# Nanobody substitutions at a methionine–tRNA ligase interface

The target is the tRNA-binding domain of methionine–tRNA ligase from *Haemophilus ducreyi*.

Target sequence: DFAKLDLRVAKVIQCEAVPESNKLLKFQLDLGDHQRQVLSGIKAAYSKPEELNGRFVIMVANLAPRKMKFGLSEGMILSAGTGGADLFLLSGDCGIRPGMQVK

Starting nanobody, numbered sequentially along the chain: EVQLVESGGGVVQPGGSLRLSCAASGFIFFFVGHYWYRQAAGIERELIAYISAGGGIKYVDSVKGRFTISRDNSENTMYLQMNSLRAEDTGLYYCARAPYGIFGFDDDDDDGLHWGQGTLVTVSS

A model of the two together, with the target as the first chain:
Amino acid sequence: DFAKLDLRVAKVIQCEAVPESNKLLKFQLDLGDHQRQVLSGIKAAYSKPEELNGRFVIMVANLAPRKMKFGLSEGMILSAGTGGADLFLLSGDCGIRPGMQVK
Amino acid sequence: EVQLVESGGGVVQPGGSLRLSCAASGFIFFFVGHYWYRQAAGIERELIAYISAGGGIKYVDSVKGRFTISRDNSENTMYLQMNSLRAEDTGLYYCARAPYGIFGFDDDDDDGLHWGQGTLVTVSS
């Protein structure tokens, strides 16, 4: 069980498709004091992943890393929608910075 | 630890109904999609239904119109309502969960699904 989520602002340093996966994008995220890699199954909604570079996302930062077929995933990027193409990443207002806590 | 416990299986006549439950613990239930699989004797497990974290639902053709997947996030439980059961629906039914951040119907990624123990459904006259 997770008693409490650690939600953080992260900046997308680089986002790229995973070539052998129909679903995954690979994110390198800046959390201010460190970086993380996250794999996210949102390719159907974000078919041009390079357009996410520099964008801010909200992530769950206190999940155990998970080794997946296509690499290590060190968190979960939050989204809204039902899945597939109906899926939208969450972000923040002008002025947010990497590593800020979401309250 | 991640746990998935299926229940609700049993013996039923053709045309009958059963409702399967999958009780989950040890993870954040509403963040992930969940699957139902089944396995008949001598056959590989087959995916039959999926419900995403956001409520998107997909079925394989063989169960469309007869089976309904649903989830109750407040009870950390997924369900499979099975109607108009046929002999070919006999098998061991498993629930499974996807890793965080994975939103797929098929499981062509090497992501290691977490599985329950299964519940047996027997459709016979």

All structures and effects on binding described here come from computation, not from experiment.

## The CDR3 loop

The first mutant carries F103G in the binder's CDR3. With F103G in place, the target is predicted to be engaged as poorly as by the starting design. Neither sequence can be placed reliably on the target, so no contacts show what removing the aromatic ring does. The starting design remains the best design so far.

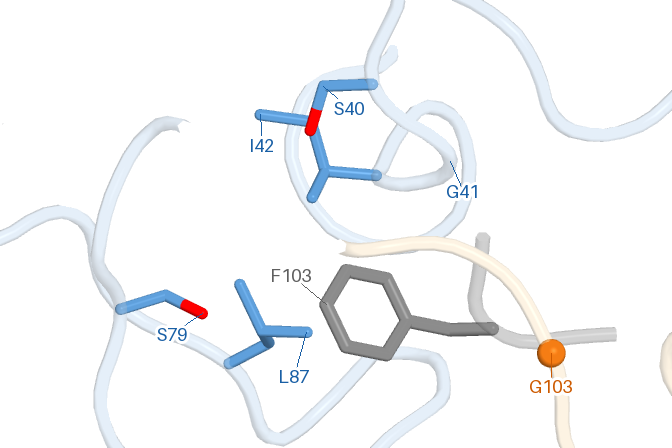
F103G near target G41, I42 and L87, with the old side chain in gray, the new residue in orange and target residues in blue. Throughout, dashed lines are the polar contacts of just the one model drawn; a bond that most other predictions lack is treated as absent in the text.

The next mutant combines G26H in CDR1 with Y100I and I102W in CDR3. Its binding is modelled, and the result is parity with the poor starting design. The substitutions add bulk at 26 and move an aromatic side chain from 100 to 102, but the binder still has no dependable orientation. None is kept.

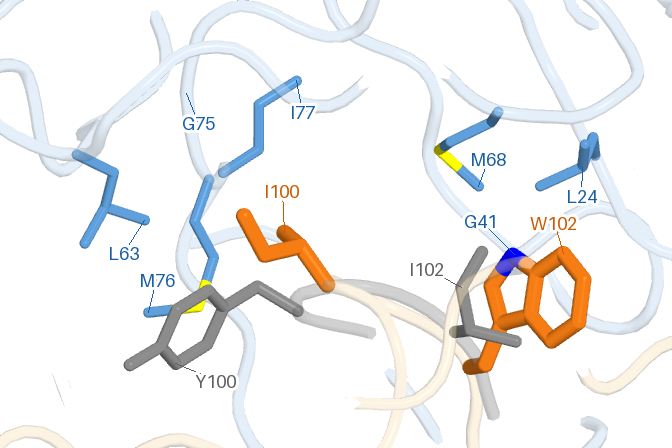
Y100I and I102W, shown with target L24, G41, L63, M68 and M76.

Summary for H114N, at the end of CDR3: a neutral change in predicted binding. Exchanging the imidazole for a small amide leaves the complex as uncertain as before, and H114 stays.

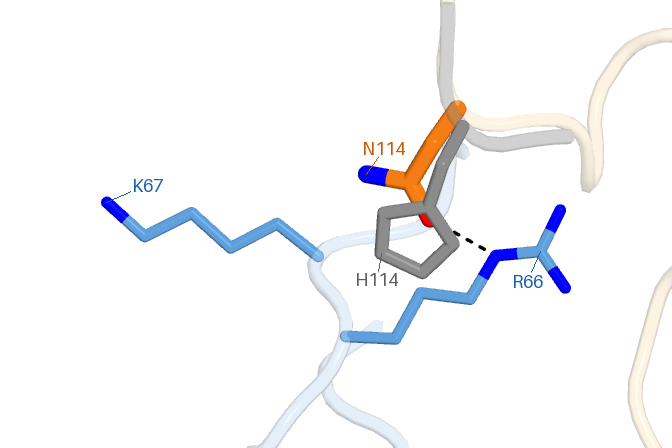
H114N beside target R66 and K67, with the old binder laid onto the new pose.

In the I102W mutant, which takes this CDR3 substitution alone, predicted recognition of the target is as poor as in the starting design. Tryptophan offers more nonpolar surface than isoleucine, yet no credible binding mode emerges. I102 stays.

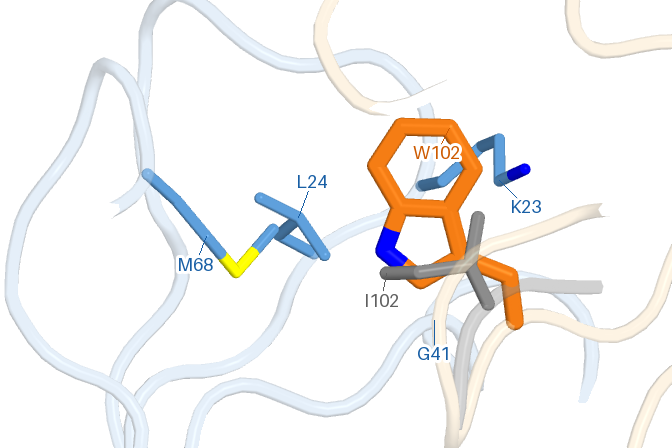
I102W among target K23, L24, G41 and M68.

Status of P99E, in CDR3: predicted affinity improved over the starting design. The binder now takes a defined position, with E99 lying against target R66 and M68 and forming a salt bridge to R66. Glutamate suits such a site because its methylene groups can rest on nonpolar atoms while its carboxylate pairs with the arginine. That pairing probably anchors the loop, although freeing the backbone from proline may also help. P99E is carried forward.

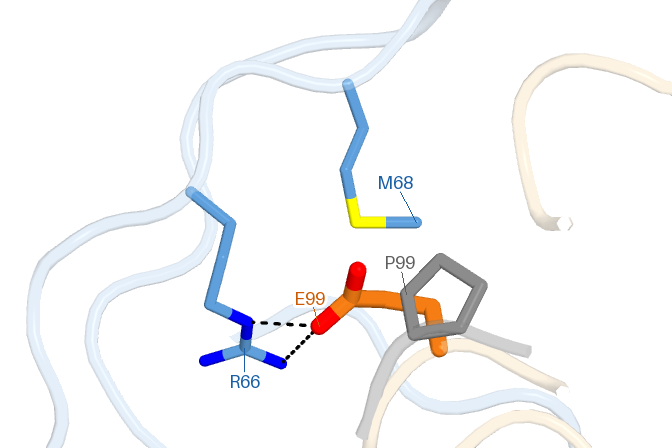
P99E next to target R66 and M68.

## CDR1 and the acidic stretch of CDR3

The mutant with D109V and D111Q, both in CDR3, gives no predicted gain and no loss against the best design so far. Binder D109 only grazes target K69 and F70, and valine there makes no lasting contact. Binder D111 rests on target M68 and K69 and hydrogen-bonds to the K69 backbone, whereas glutamine lies against target F70.

Meanwhile, binder D108 gains a salt bridge to target K69, and binder F105 and D106 reach target K23. Neighbors in this aspartate-rich loop seem able to make up for lost contacts. Neither substitution is kept.

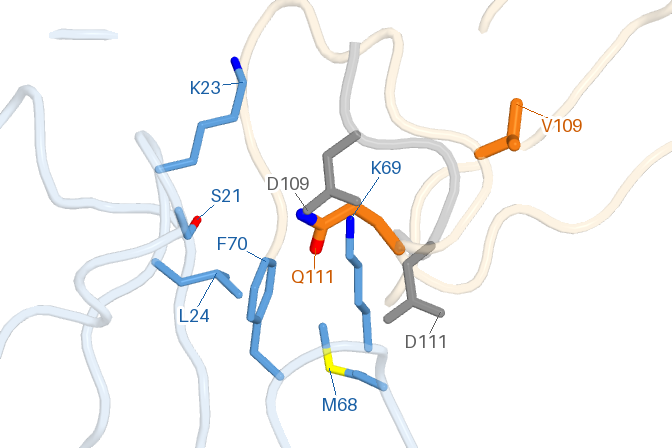
D109V and D111Q, shown with target K23, M68, K69 and F70.

With F31L in CDR1 and F103G in CDR3, the target is predicted to be engaged far better than by the best design so far. Both positions actually give up contact. Binder F31 lies against target L5, V60 and M76, of which leucine retains M76. Binder F103 sits on target I42 and L87, while glycine merely brushes target G41. Elsewhere, binder D111 leaves target K69, and both it and binder D106 form salt bridges to target K23.

Smaller residues may let the loops settle so that the aspartates reach this lysine, but the gain cannot be assigned to either substitution. F103G made no difference in the starting design, which had no reliable binding mode to adjust. Both substitutions are carried forward.

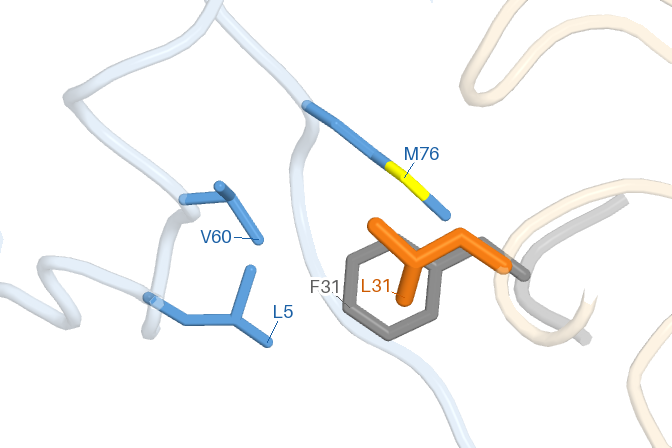
F31L beside target L5, V60 and M76.

## CDR3 along target R66 to F70

Binding is next computed for the CDR3 mutant with E99F and D110E, and the result is a loss relative to the best design so far. Phenylalanine at 99 still leans on target R66, but it cannot form the salt bridge and no longer contacts target M68. Binder Y100 loses its packing and backbone hydrogen bond to the same arginine, and binder R97 brings a like charge close to it.

Glutamate at 110 does more than the aspartate, turning a light touch on target K69 and F70 into packing and hydrogen-bonding to target S21. Such gains apparently fail to offset the disruption around R66 and the loss of the bridge from binder D106 to target K23. Both substitutions are discarded.

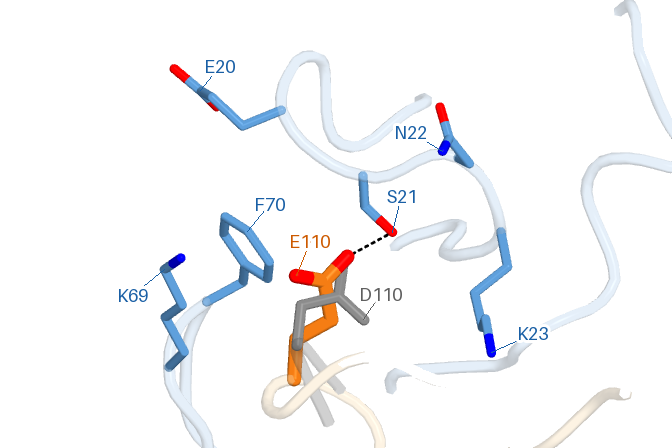
D110E, shown with target S21, K23, K69 and F70.

Summary for G112F, in CDR3: a predicted setback. The glycine has no stable contact, whereas phenylalanine settles against target L24, M68 and F70, a nonpolar patch that looks well suited to it. However, the binder shifts. CDR1 picks up contacts with target D1, L5 and V60, while binder D106 and D111 lose their salt bridges to target K23 and binder S52 loses its hydrogen bond to the backbone of target T82. In this background, accommodating the ring appears to cost more than it earns, and the mutant is set aside.

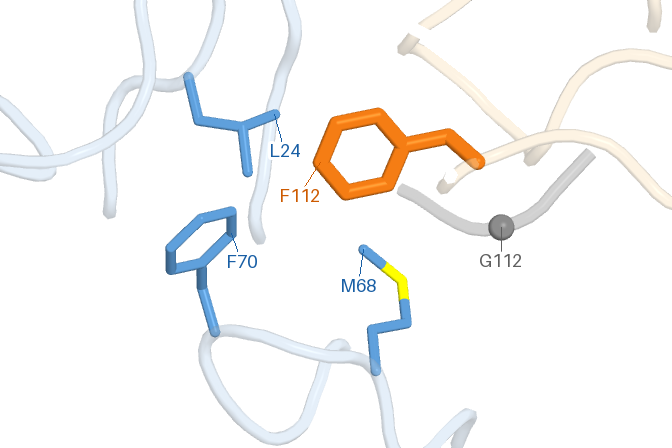
G112F with target L24, M68 and F70.

## CDR2 and the edges of the interface

In the G56T mutant, altered in CDR2, predicted recognition of the target is about equal to that of the best design so far. Threonine, like glycine, only skims target T82. The hydrogen bond from binder S52 to T82 and the bridge from binder D111 to target K23 disappear, while binder F30, D110 and D111 gain packing. These changes may roughly cancel, and the mutant is not adopted.

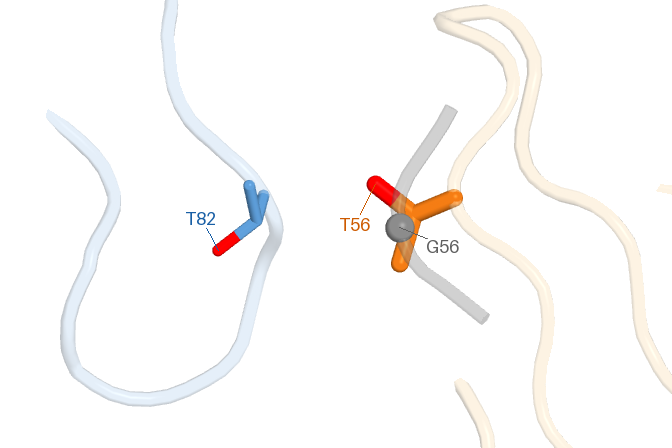
G56T beside target T82.

Status of the mutant with H34M in CDR1, G56T in CDR2 and D107N in CDR3: predicted affinity roughly retained. Binder positions 34 and 107 have no persistent contact before or after, and position 56 remains at the fringe of target T82. The same hydrogen bond and salt bridge are lost as with G56T alone, and new packing appears on target D1, N22 and K23. The substitutions are probably tolerated because they lie outside the main contact area. The best design so far is unchanged.

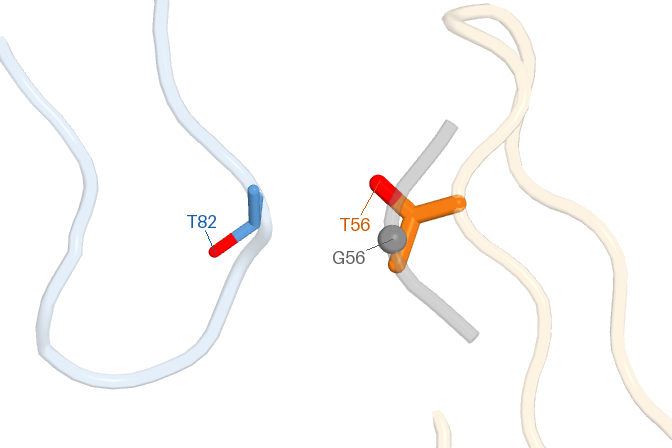
G56T in the triple mutant, shown with target T82.

The D110W mutant, in CDR3, is one to drop, as it is predicted to bind worse. The aspartate lightly touches target K69 and F70, and the much larger tryptophan manages only a glancing contact with target K23. Binder G104 and D106 gain hydrogen bonds to target K23 and N22, respectively. However, binder E99 comes off target M68, and binder Y100 loses its packing and backbone hydrogen bond to target R66. The indole seems to rearrange the loop without finding a pocket of its own.

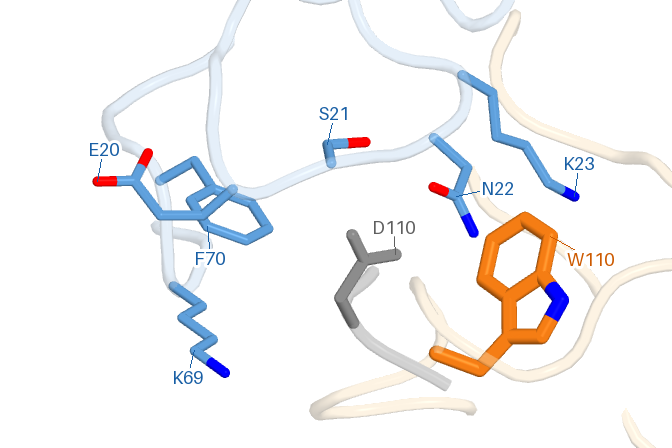
D110W among target N22, K23, K69 and F70.

## CDR3 around target K23 and L24

With G33D in CDR1, G56T in CDR2 and G112F in CDR3 together, the target is predicted to be engaged better than by the best design so far. Position 33 makes no regular contact as either residue, and position 56 still just grazes target T82. Binder F112 again covers target L24, M68 and F70, which glycine did not engage, and again the binder shifts.

Binder S52 loses its hydrogen bond, but this time binder D106 keeps its bridge to target K23, and the backbone of binder G103 hydrogen-bonds to that lysine too. Binder D111 switches its bridge from target K23 to K69, and binder I28 meets target L5.

Since G112F alone is a loss and G56T alone is neutral, the ring may be useful only when the surrounding polar contacts survive. G33D is not tested alone, and its contacts do not explain its role. All three substitutions are carried forward.

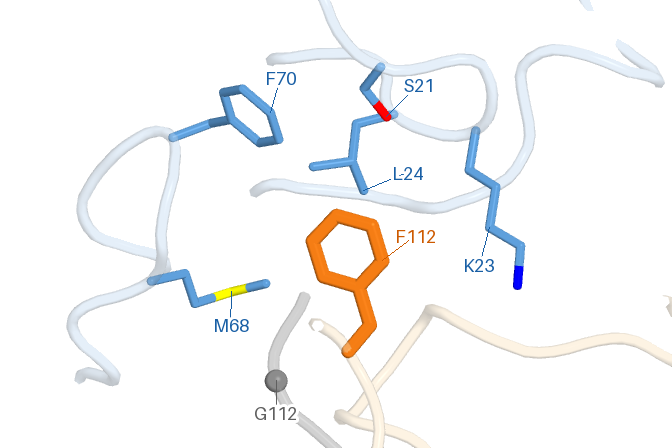
G112F in the triple mutant, shown with target K23, L24, M68 and F70.

For the CDR3 mutant D106Q, modelled binding comes out about level with the best design so far. The salt bridge to target K23 gives way to glutamine packing against the same lysine. Binder D111 adds packing on target K69, and binder I28 moves from target L5 to A3. The charge at 106 thus appears dispensable here, perhaps because the binder's G103 backbone also holds K23. D106 stays.

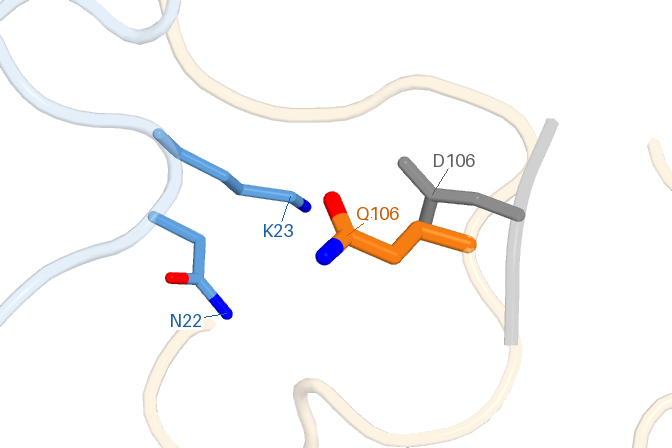
D106Q next to target N22 and K23.

## Target R66 and the N-terminal patch

Summary for F30I in CDR1 with E99G in CDR3: a setback in predicted binding. Binder F30 lies on target F2 and L5, where isoleucine keeps no hold. Glycine at 99 loses the salt bridge and the packing on target R66 and M68, leaving only a faint contact with the arginine.

As in the mutant containing E99F, binder Y100 lets go of target R66 and the positive binder R97 ends up close to it, suggesting that E99 organizes its neighbors as well. A new bridge from binder D110 to target K23 does not compensate. Either substitution could contribute to the loss, and neither is kept.

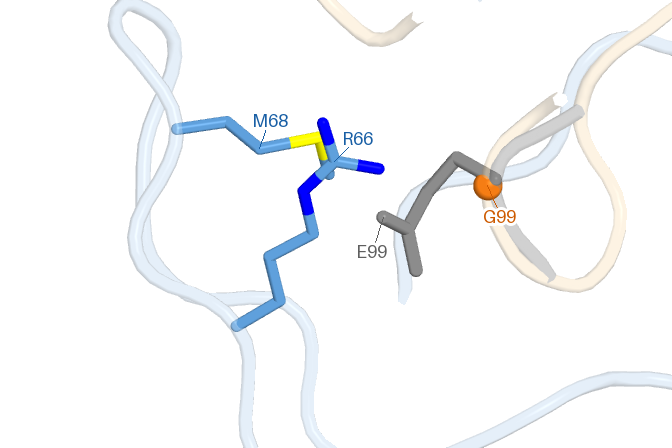
E99G beside target R66 and M68.

In the CDR3 mutant with E99T and I102V, predicted recognition of the target is far poorer than in the best design so far. The binder can no longer be placed with confidence, so only the old contacts offer clues. Threonine lacks the charge and reach that let E99 pair with target R66, and valine is shorter than the isoleucine that rests on target L24 and M68. Weakening both sites at once may unseat the loop, though their effects cannot be separated. Both substitutions are rejected.

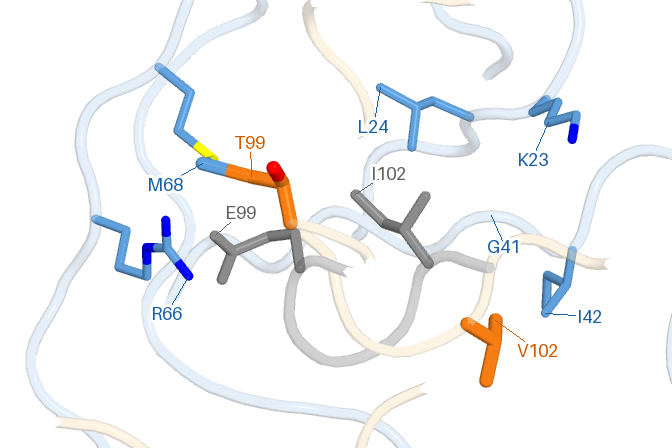
E99T and I102V, shown with target L24, G41, R66 and M68.

Status of I28T, in CDR1: predicted affinity about the same as in the best design so far. Isoleucine rests against target L5, which the smaller, more polar threonine hardly reaches. Packing also drops away between binder E99 and target R66, though their salt bridge remains, and between binder I102 and target M68. The nonpolar contact at 28 seems to matter little. I28 stays.

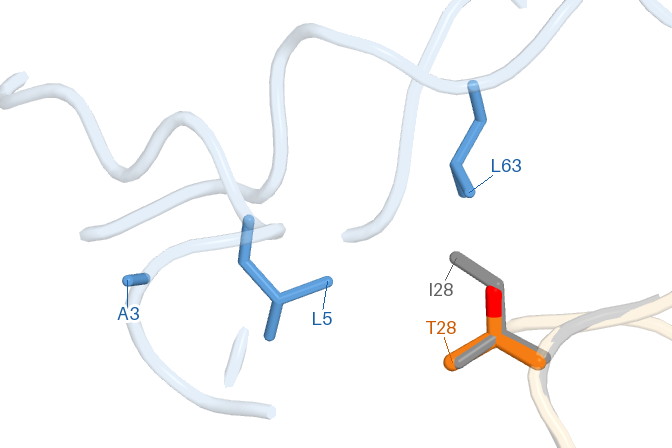
I28T near target A3, L5 and L63.

## The assembled interface

The best design overall carries F31L, G33D, G56T, P99E, F103G and G112F. It is predicted to bind far better than the starting design, with moderate confidence in the modelled interface.

Final sequence: EVQLVESGGGVVQPGGSLRLSCAASGFIFFLVDHYWYRQAAGIERELIAYISAGGTIKYVDSVKGRFTISRDNSENTMYLQMNSLRAEDTGLYYCARAEYGIGGFDDDDDDFLHWGQGTLVTVSS

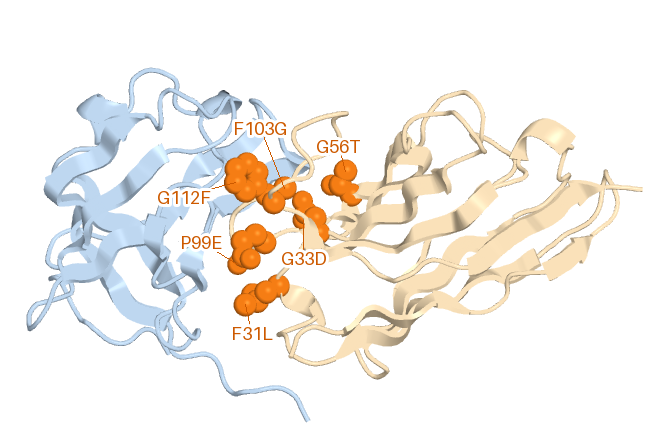
The whole final complex, with the target in pale blue, the binder in pale orange and side chains that differ from the start as orange spheres.

## What the target wants from a binder

The predictions favor a CDR3 anchored on target R66. Glutamate at binder position 99 supplies the salt bridge, while binder Y100 adds a backbone hydrogen bond and lies against target L63, R66 and M76. Binder G101 pairs backbone to backbone with target G41.

Nonpolar side chains flank this anchor. Binder I102 and F112 share target L24 and M68, with F112 extending to target F70, although that phenylalanine is favored only in the mutant that also has G33D and G56T. In CDR1, aromatic F30 and aliphatic L31 cover target F2, L5 and M76. Leucine at 31 together with glycine at 103 is strongly preferred to phenylalanine at both.

Binder D106 and D111 meet target K23 and K69 with opposite charge, but each can become glutamine with little predicted effect in the background tested. Binder positions 28, 34, 56, 107 and 109 also tolerate the substitutions tried.

The predictions argue against replacing E99, since every mutant that does so fares worse, albeit always with a second substitution. They also disfavor tryptophan at 110 and, more generally, added bulk that pulls CDR3 away from its polar contacts with target R66 or K23.